The binder covers a largely hydrophobic patch, edged with charged residues, where helices, loops and strands meet on PtsN, a PTS IIA-like nitrogen-regulatory protein from Sebaldella. All structures and effects here come from comparing computer-predicted complexes, and none is measured.

Target sequence: MREIDKDLIFINMNFENKSELFGFIADELKKRNYVTDTYEEAVNKREEKFPTGFQLKNINIAMPHADPVNSRADKLVVLTLEKPVEFQNAEDKGMIGVNIVFGLVFHNRDKHIDYLMRLSNLIQDSGKLEKIKKSVTKDEIYDLLDETFK

Starting minibinder, 66 residues: LGISLKEAEKIHDEFLEALKNTDEKRTRELIKYVKDNYGDKVVNLMKIMVFYEDPELHEKFVKWQR

Each mutation is made in the binder and judged against the parent sequence, the best design up to that point.

## S4R

Q: Loop residue S4 grazes target M117. Does S4R help or harm predicted binding?

A: It harms it. The arginine finds no steady partner, the binder shifts, and its K41 and N44 lose their hydrogen bonds to target Q124. That lost anchoring may explain the drop.

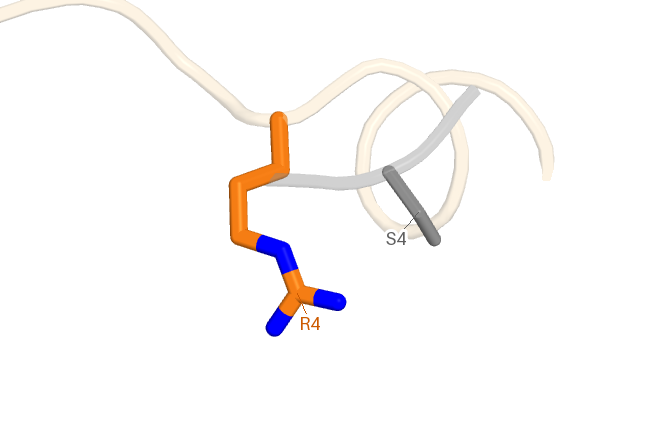
S4R, with the old side chain gray and the new one orange; target residues, blue in the close-ups, are too distant to appear here. These views use one predicted model apiece and draw its polar contacts as dashes; the description keeps to bonds found in a majority of the models.

## E53P

Q: E53, in helix 3, lightly brushes target R109 and H112. Which direction does predicted binding move with E53P?

A: Sharply downward. Proline holds no lasting contact with the target. It lacks the backbone NH that helices use for hydrogen bonding, so it may distort this central helix.

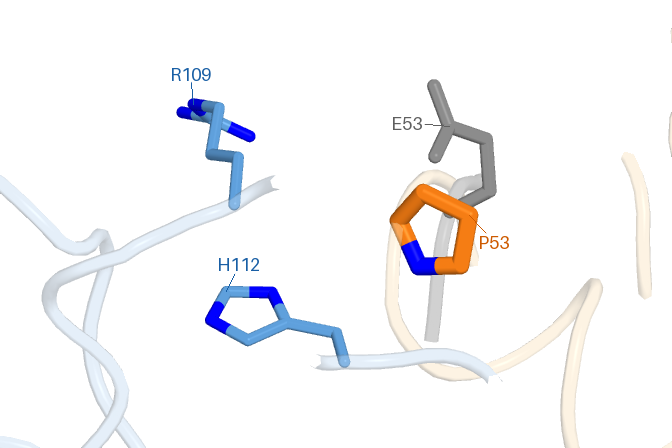
E53P beside target R109 and H112.

## L45Y

Q: L45, in helix 3, rests on target M117 and S120. What would you expect L45Y to do to binding strength?

A: Probably weaken it. Tyrosine adds contact with target L116 and a hydrogen bond to the backbone of target I113, but binder A8 loses M117. The ring may crowd a space that suits leucine.

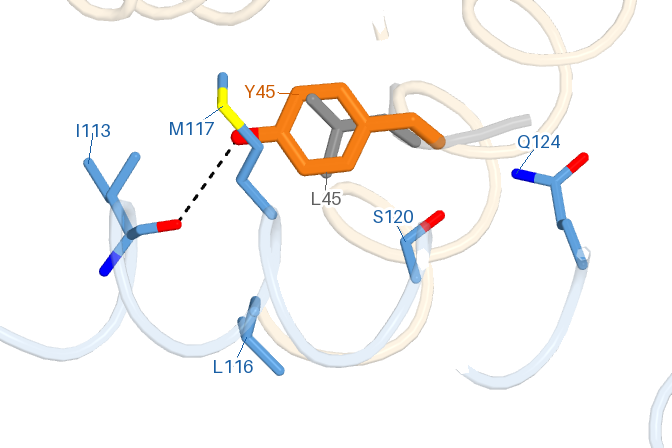
L45Y among target I113, L116, M117, S120 and Q124.

## M49I

Q: M49, in helix 3, lies against target I113 and L116. Quick check on M49I: predicted gain, loss or wash?

A: Gain, and M49I enters the parent sequence. Isoleucine keeps both partners. Binder H12 now meets target I113 and binder E53 hydrogen-bonds to target H112, although binder I48 loses target I123. A shorter, branched side chain may let the surfaces fit more snugly.

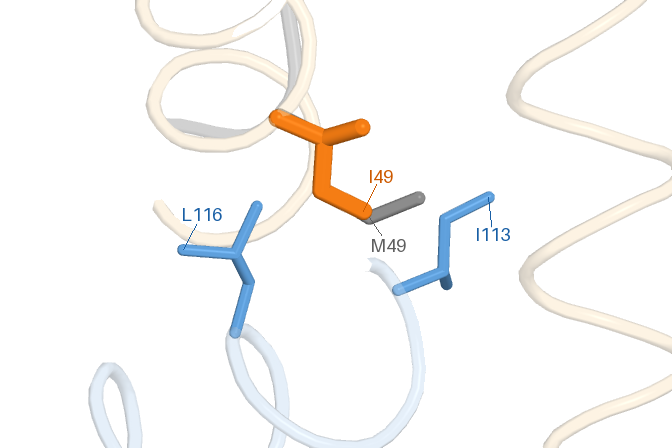
M49I against target I113 and L116.

## L1M

Q: L1, in the opening loop, now touches target M117 and N121. Does L1M help or harm modelled binding?

A: Neither, really. Methionine keeps N121 and trades M117 for target S120, apparently an even exchange.

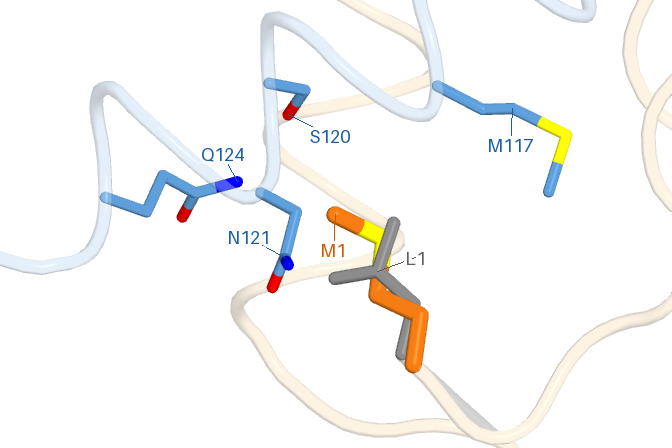
L1M near target M117, S120, N121 and Q124.

## L1R

Q: L1R puts a charge in place of that same leucine by target M117 and N121. Which way does predicted binding go?

A: Nowhere; it stays flat. Arginine has no stable contact with the target, which suggests that the leucine's contacts contribute little.

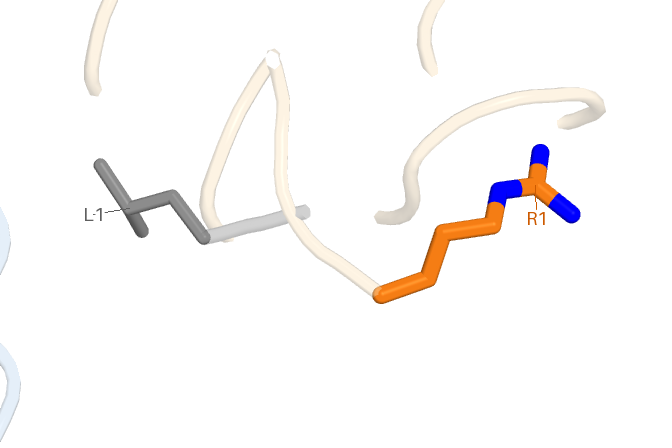
L1R, with the old binder laid onto the new pose and no target residue near enough to draw.

## E56W

Q: E56, in helix 4, leans on target F50. What should we expect E56W to do to binding, if anything?

A: Probably weaken it. Tryptophan also lies against F50 and gains no other partner. Pairing two aromatic rings can be favorable, but here binding is predicted to suffer, and the contacts do not show why.

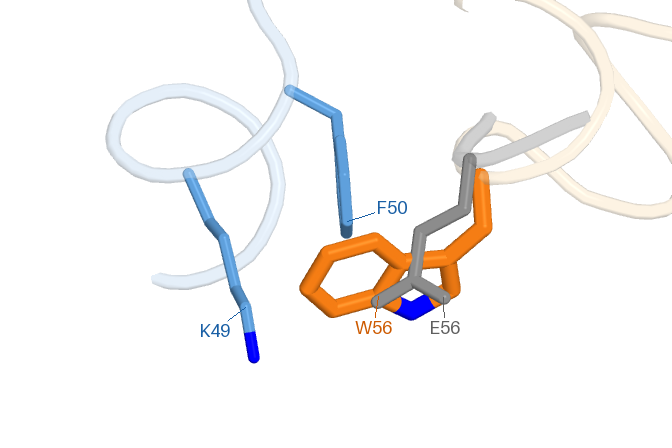
E56W beside target K49 and F50.

## A8Y

Q: A8, in helix 1, sits against target M117. Is A8Y a computed gain, loss or wash?

A: Loss. Tyrosine reaches target I113 as well as M117, but its bulk may be hard to accommodate where helix 1 lies close to the target.

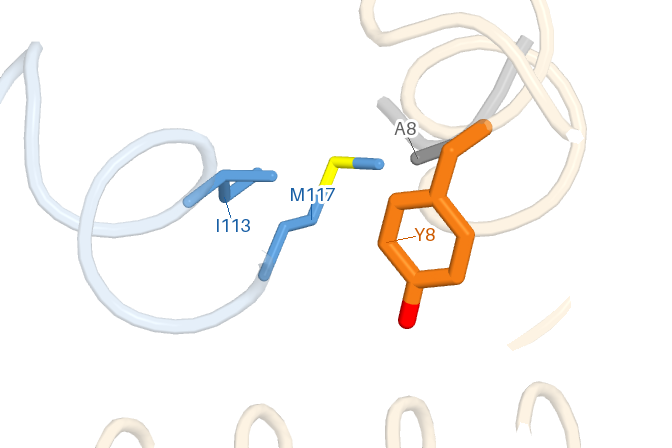
A8Y next to target I113 and M117.

## H58F

Q: H58, in helix 4, contacts target A90 in the parent sequence. Tell me plainly, is H58F predicted to help or harm binding?

A: Help, so it joins M49I in the parent sequence. Phenylalanine touches target F54, A90 and E91. Binder I48 regains target I123, binder F51 reaches target M63, and binder E59 forms a salt bridge with target K93. A nonpolar ring probably suits the surface around F54 and A90 better than polar histidine does.

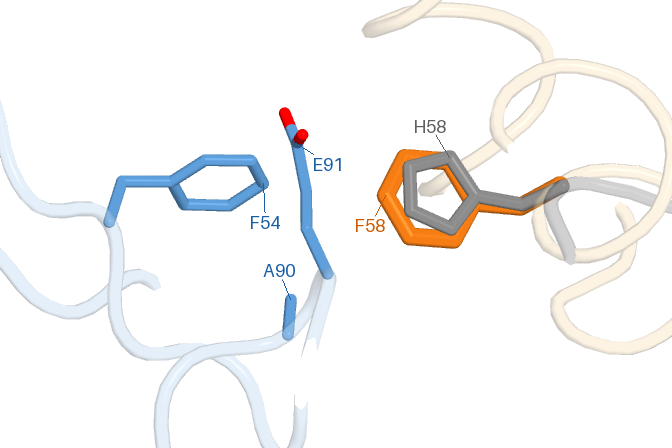
H58F with target F54, A90 and E91.

## L1I

Q: The binder's L1 now touches just target N121. Which direction does modelled binding take with L1I?

A: It stays level. Isoleucine makes no persistent contact. Like methionine and arginine here, it suggests that the tip of the chain matters little.

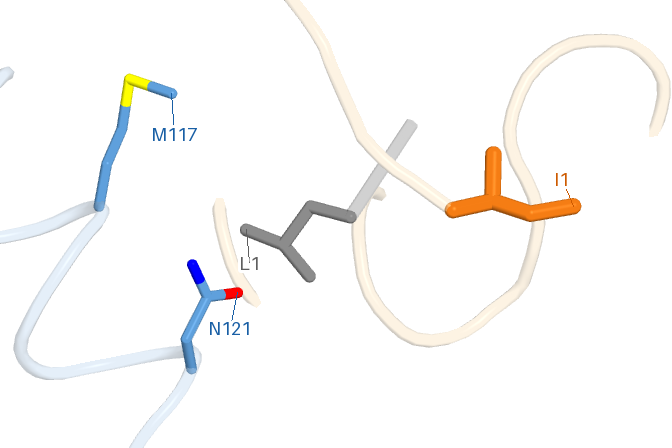
L1I near target M117 and N121.

## I49W

Q: I49 nestles against target I113 and L116. What would you expect from I49W?

A: Probably much weaker binding. Tryptophan keeps both partners, adds target M117 and hydrogen-bonds to the I113 backbone. However, binder L5 and H12 lose I113, and binder A8 loses M117. The large ring seems to wedge helix 1 away from the target.

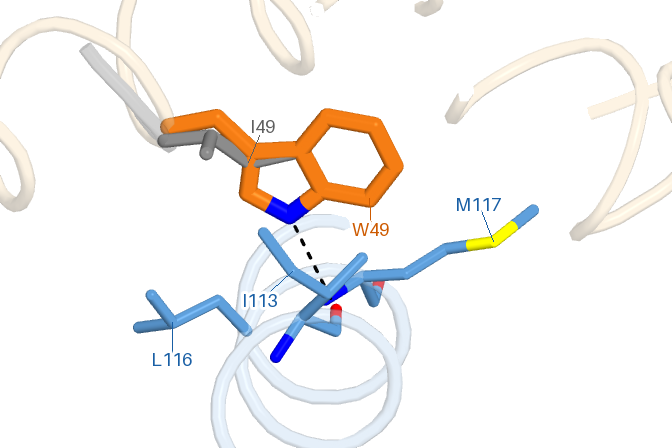
I49W among target I113, L116 and M117.

## I3W

Q: Loop residue I3 only skims target M117. Quick check on I3W: gain, loss or wash in the prediction?

A: Loss. Tryptophan settles on nothing in the target, while binder L1 loses target N121 and binder A8 loses M117. The extra bulk may disturb the start of the chain.

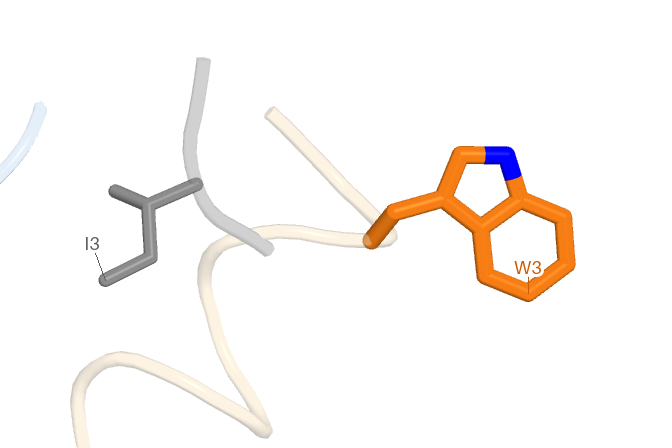
I3W, with the old binder laid onto the new pose and no target residue within drawing range.

## K41Q

Q: K41, in helix 3, touches target Q124 and makes a backbone hydrogen bond with it. Does K41Q help or harm predicted binding?

A: Neither, really. Glutamine preserves both interactions, so the lysine's charge appears dispensable.

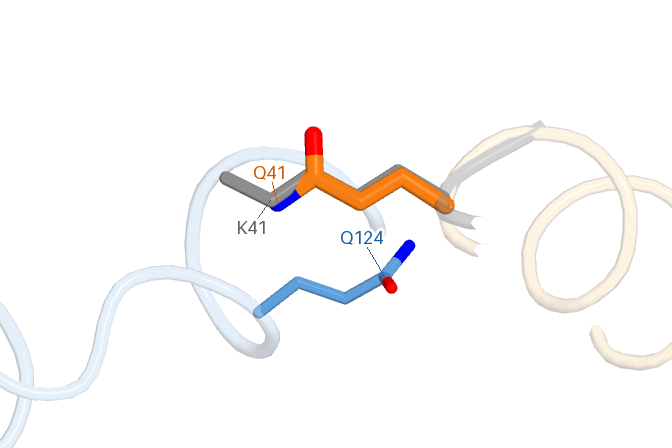
K41Q beside target Q124.

## E56S

Q: E56S shortens the glutamate that leans on target F50. Which way does computed binding move?

A: Downward. Serine still touches F50, but binder F51 loses target M63. That may contribute, though tryptophan at position 56 also did worse without such a loss.

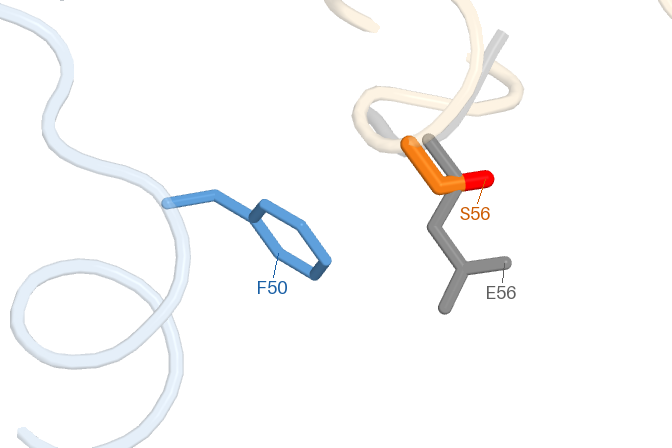
E56S beside target F50.

## E56V

Q: And what would you expect if E56V replaces that glutamate on target F50 with a small hydrophobic residue?

A: Probably no change in binding. Valine keeps the F50 contact, so a negative charge seems unnecessary. With tryptophan and serine both worse, intermediate size may matter, but the contacts cannot settle this.

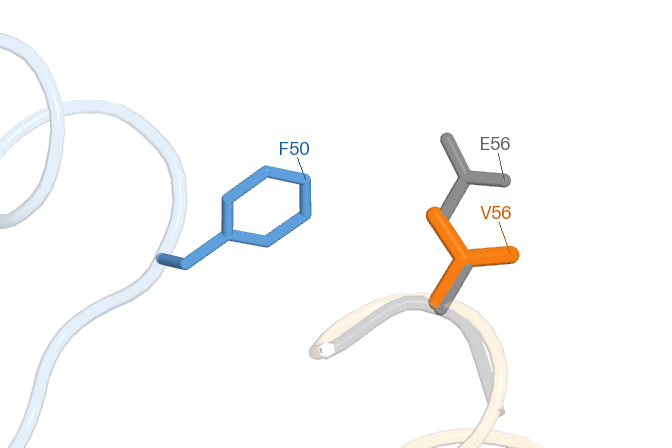
E56V beside target F50.

## I49L

Q: I49L swaps the isoleucine on target I113 and L116 for its isomer. Predicted gain, loss or wash?

A: Wash. Leucine holds both partners. Binder E53 trades its hydrogen bond to target H112 for a salt bridge with target R109, and binder H12 loses I113. The site appears to favor a compact, branched aliphatic residue over methionine or tryptophan.

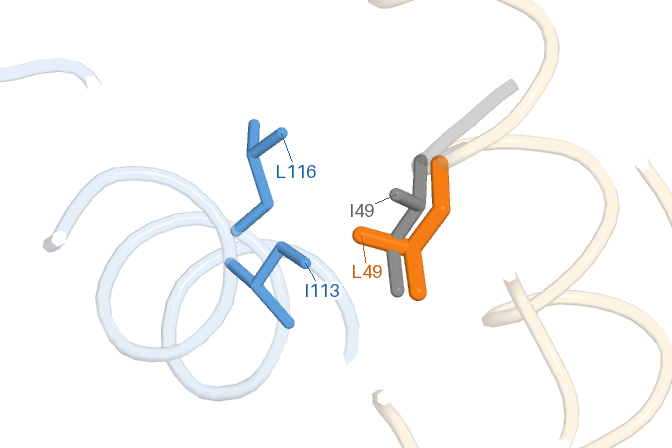
I49L against target I113 and L116.

## E59R

Q: E59, in helix 4, forms a salt bridge with target K93. Does E59R help or harm binding in the model?

A: Neither, really. Arginine puts a positive charge close to the lysine, while binder L1 picks up target M117. The salt bridge may be worth little because water can screen charges at the rim of an interface.

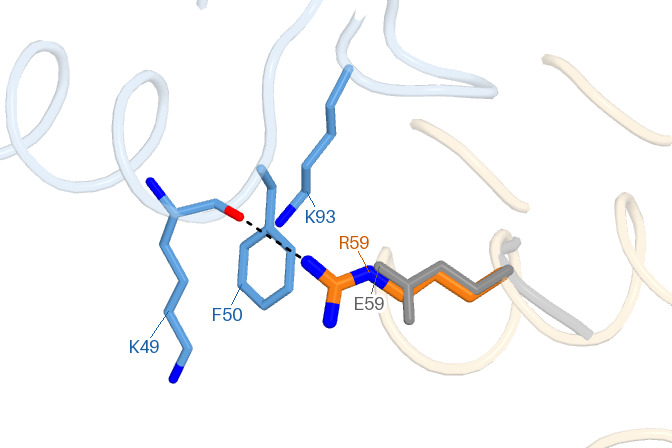
E59R near target K49, F50 and K93.

## P55G

Q: P55, in helix 4, presses on target R46 and F50. Which direction does predicted binding move with P55G?

A: Upward, and P55G is carried into the parent sequence. Glycine makes only faint contact with those two residues. Binder I48 exchanges target S120 for target F54, binder Y52 gains a backbone hydrogen bond with target H65, and binder E59 reaches F50. Removing the rigid ring may let the neighbors settle closer.

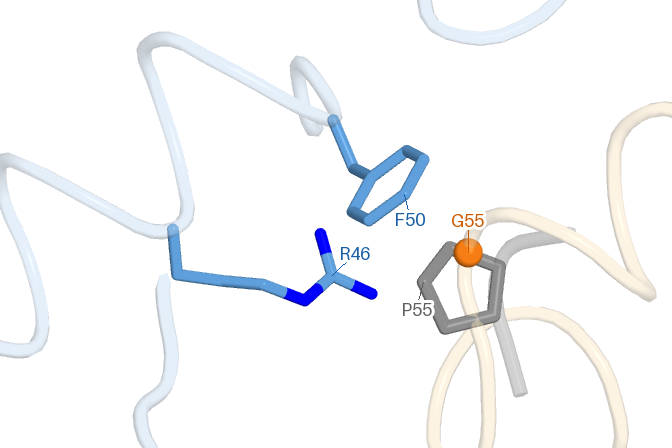
P55G beside target R46 and F50.

## R66E

Q: R66, in the binder's terminal loop, just brushes target E91. What would you expect R66E to do to binding?

A: Probably nothing. Glutamate has no steady target partner, and the original contact was presumably too slight for the charge reversal to matter. The parent sequence stays as it is.

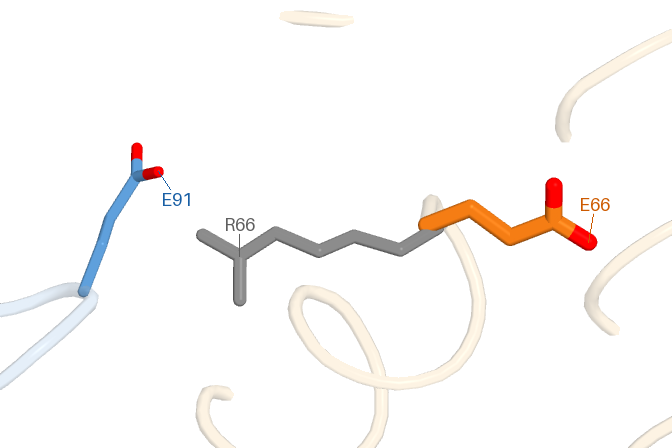
R66E near target E91.

## What the target favors

The best design overall combines M49I, H58F and P55G. It is predicted to bind far better than the starting design, with a confidently modelled interface.

Final sequence: LGISLKEAEKIHDEFLEALKNTDEKRTRELIKYVKDNYGDKVVNLMKIIVFYEDGELFEKFVKWQR

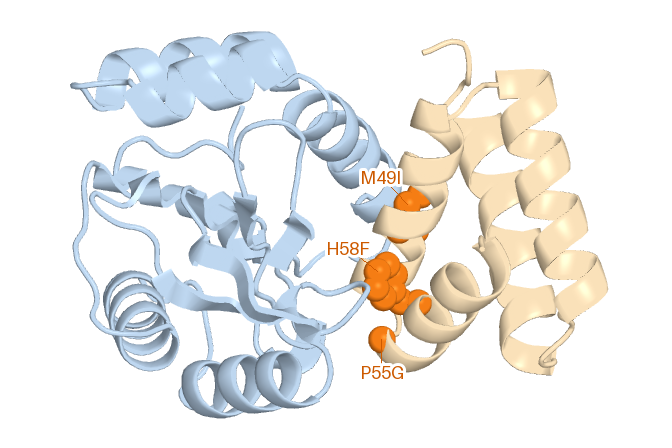
The final complex, with the target pale blue, the binder pale orange and side chains that differ from the start as orange spheres.

The predictions favor a closely fitted hydrophobic center. Target I113, L116 and M117 are covered by binder L5, L45 and I49, with isoleucine or leucine preferred at position 49. Aromatic rings cover the adjoining surface: binder F51 and F58 share target F54 and A90, while binder Y52 lies on target H65, F106, H112 and L116. F51 and Y52 were never mutated, so their importance is inferred from contacts alone.

Near target F50, the models prefer glycine to proline at binder position 55, and glutamate or valine at 56. Hydrogen bonds from binder K41 and N44 to target Q124, and from binder E53 to target H112, line the edges. Binder positions 1, 41, 59 and 66 tolerate the substitutions tried, including charge changes.

The predictions argue against large aromatics at binder positions 3, 8, 45, 49 and 56, arginine at 4, serine at 56 and proline at 53. On this surface, a side chain that adds contacts of its own can still lower predicted binding, apparently by displacing its neighbors.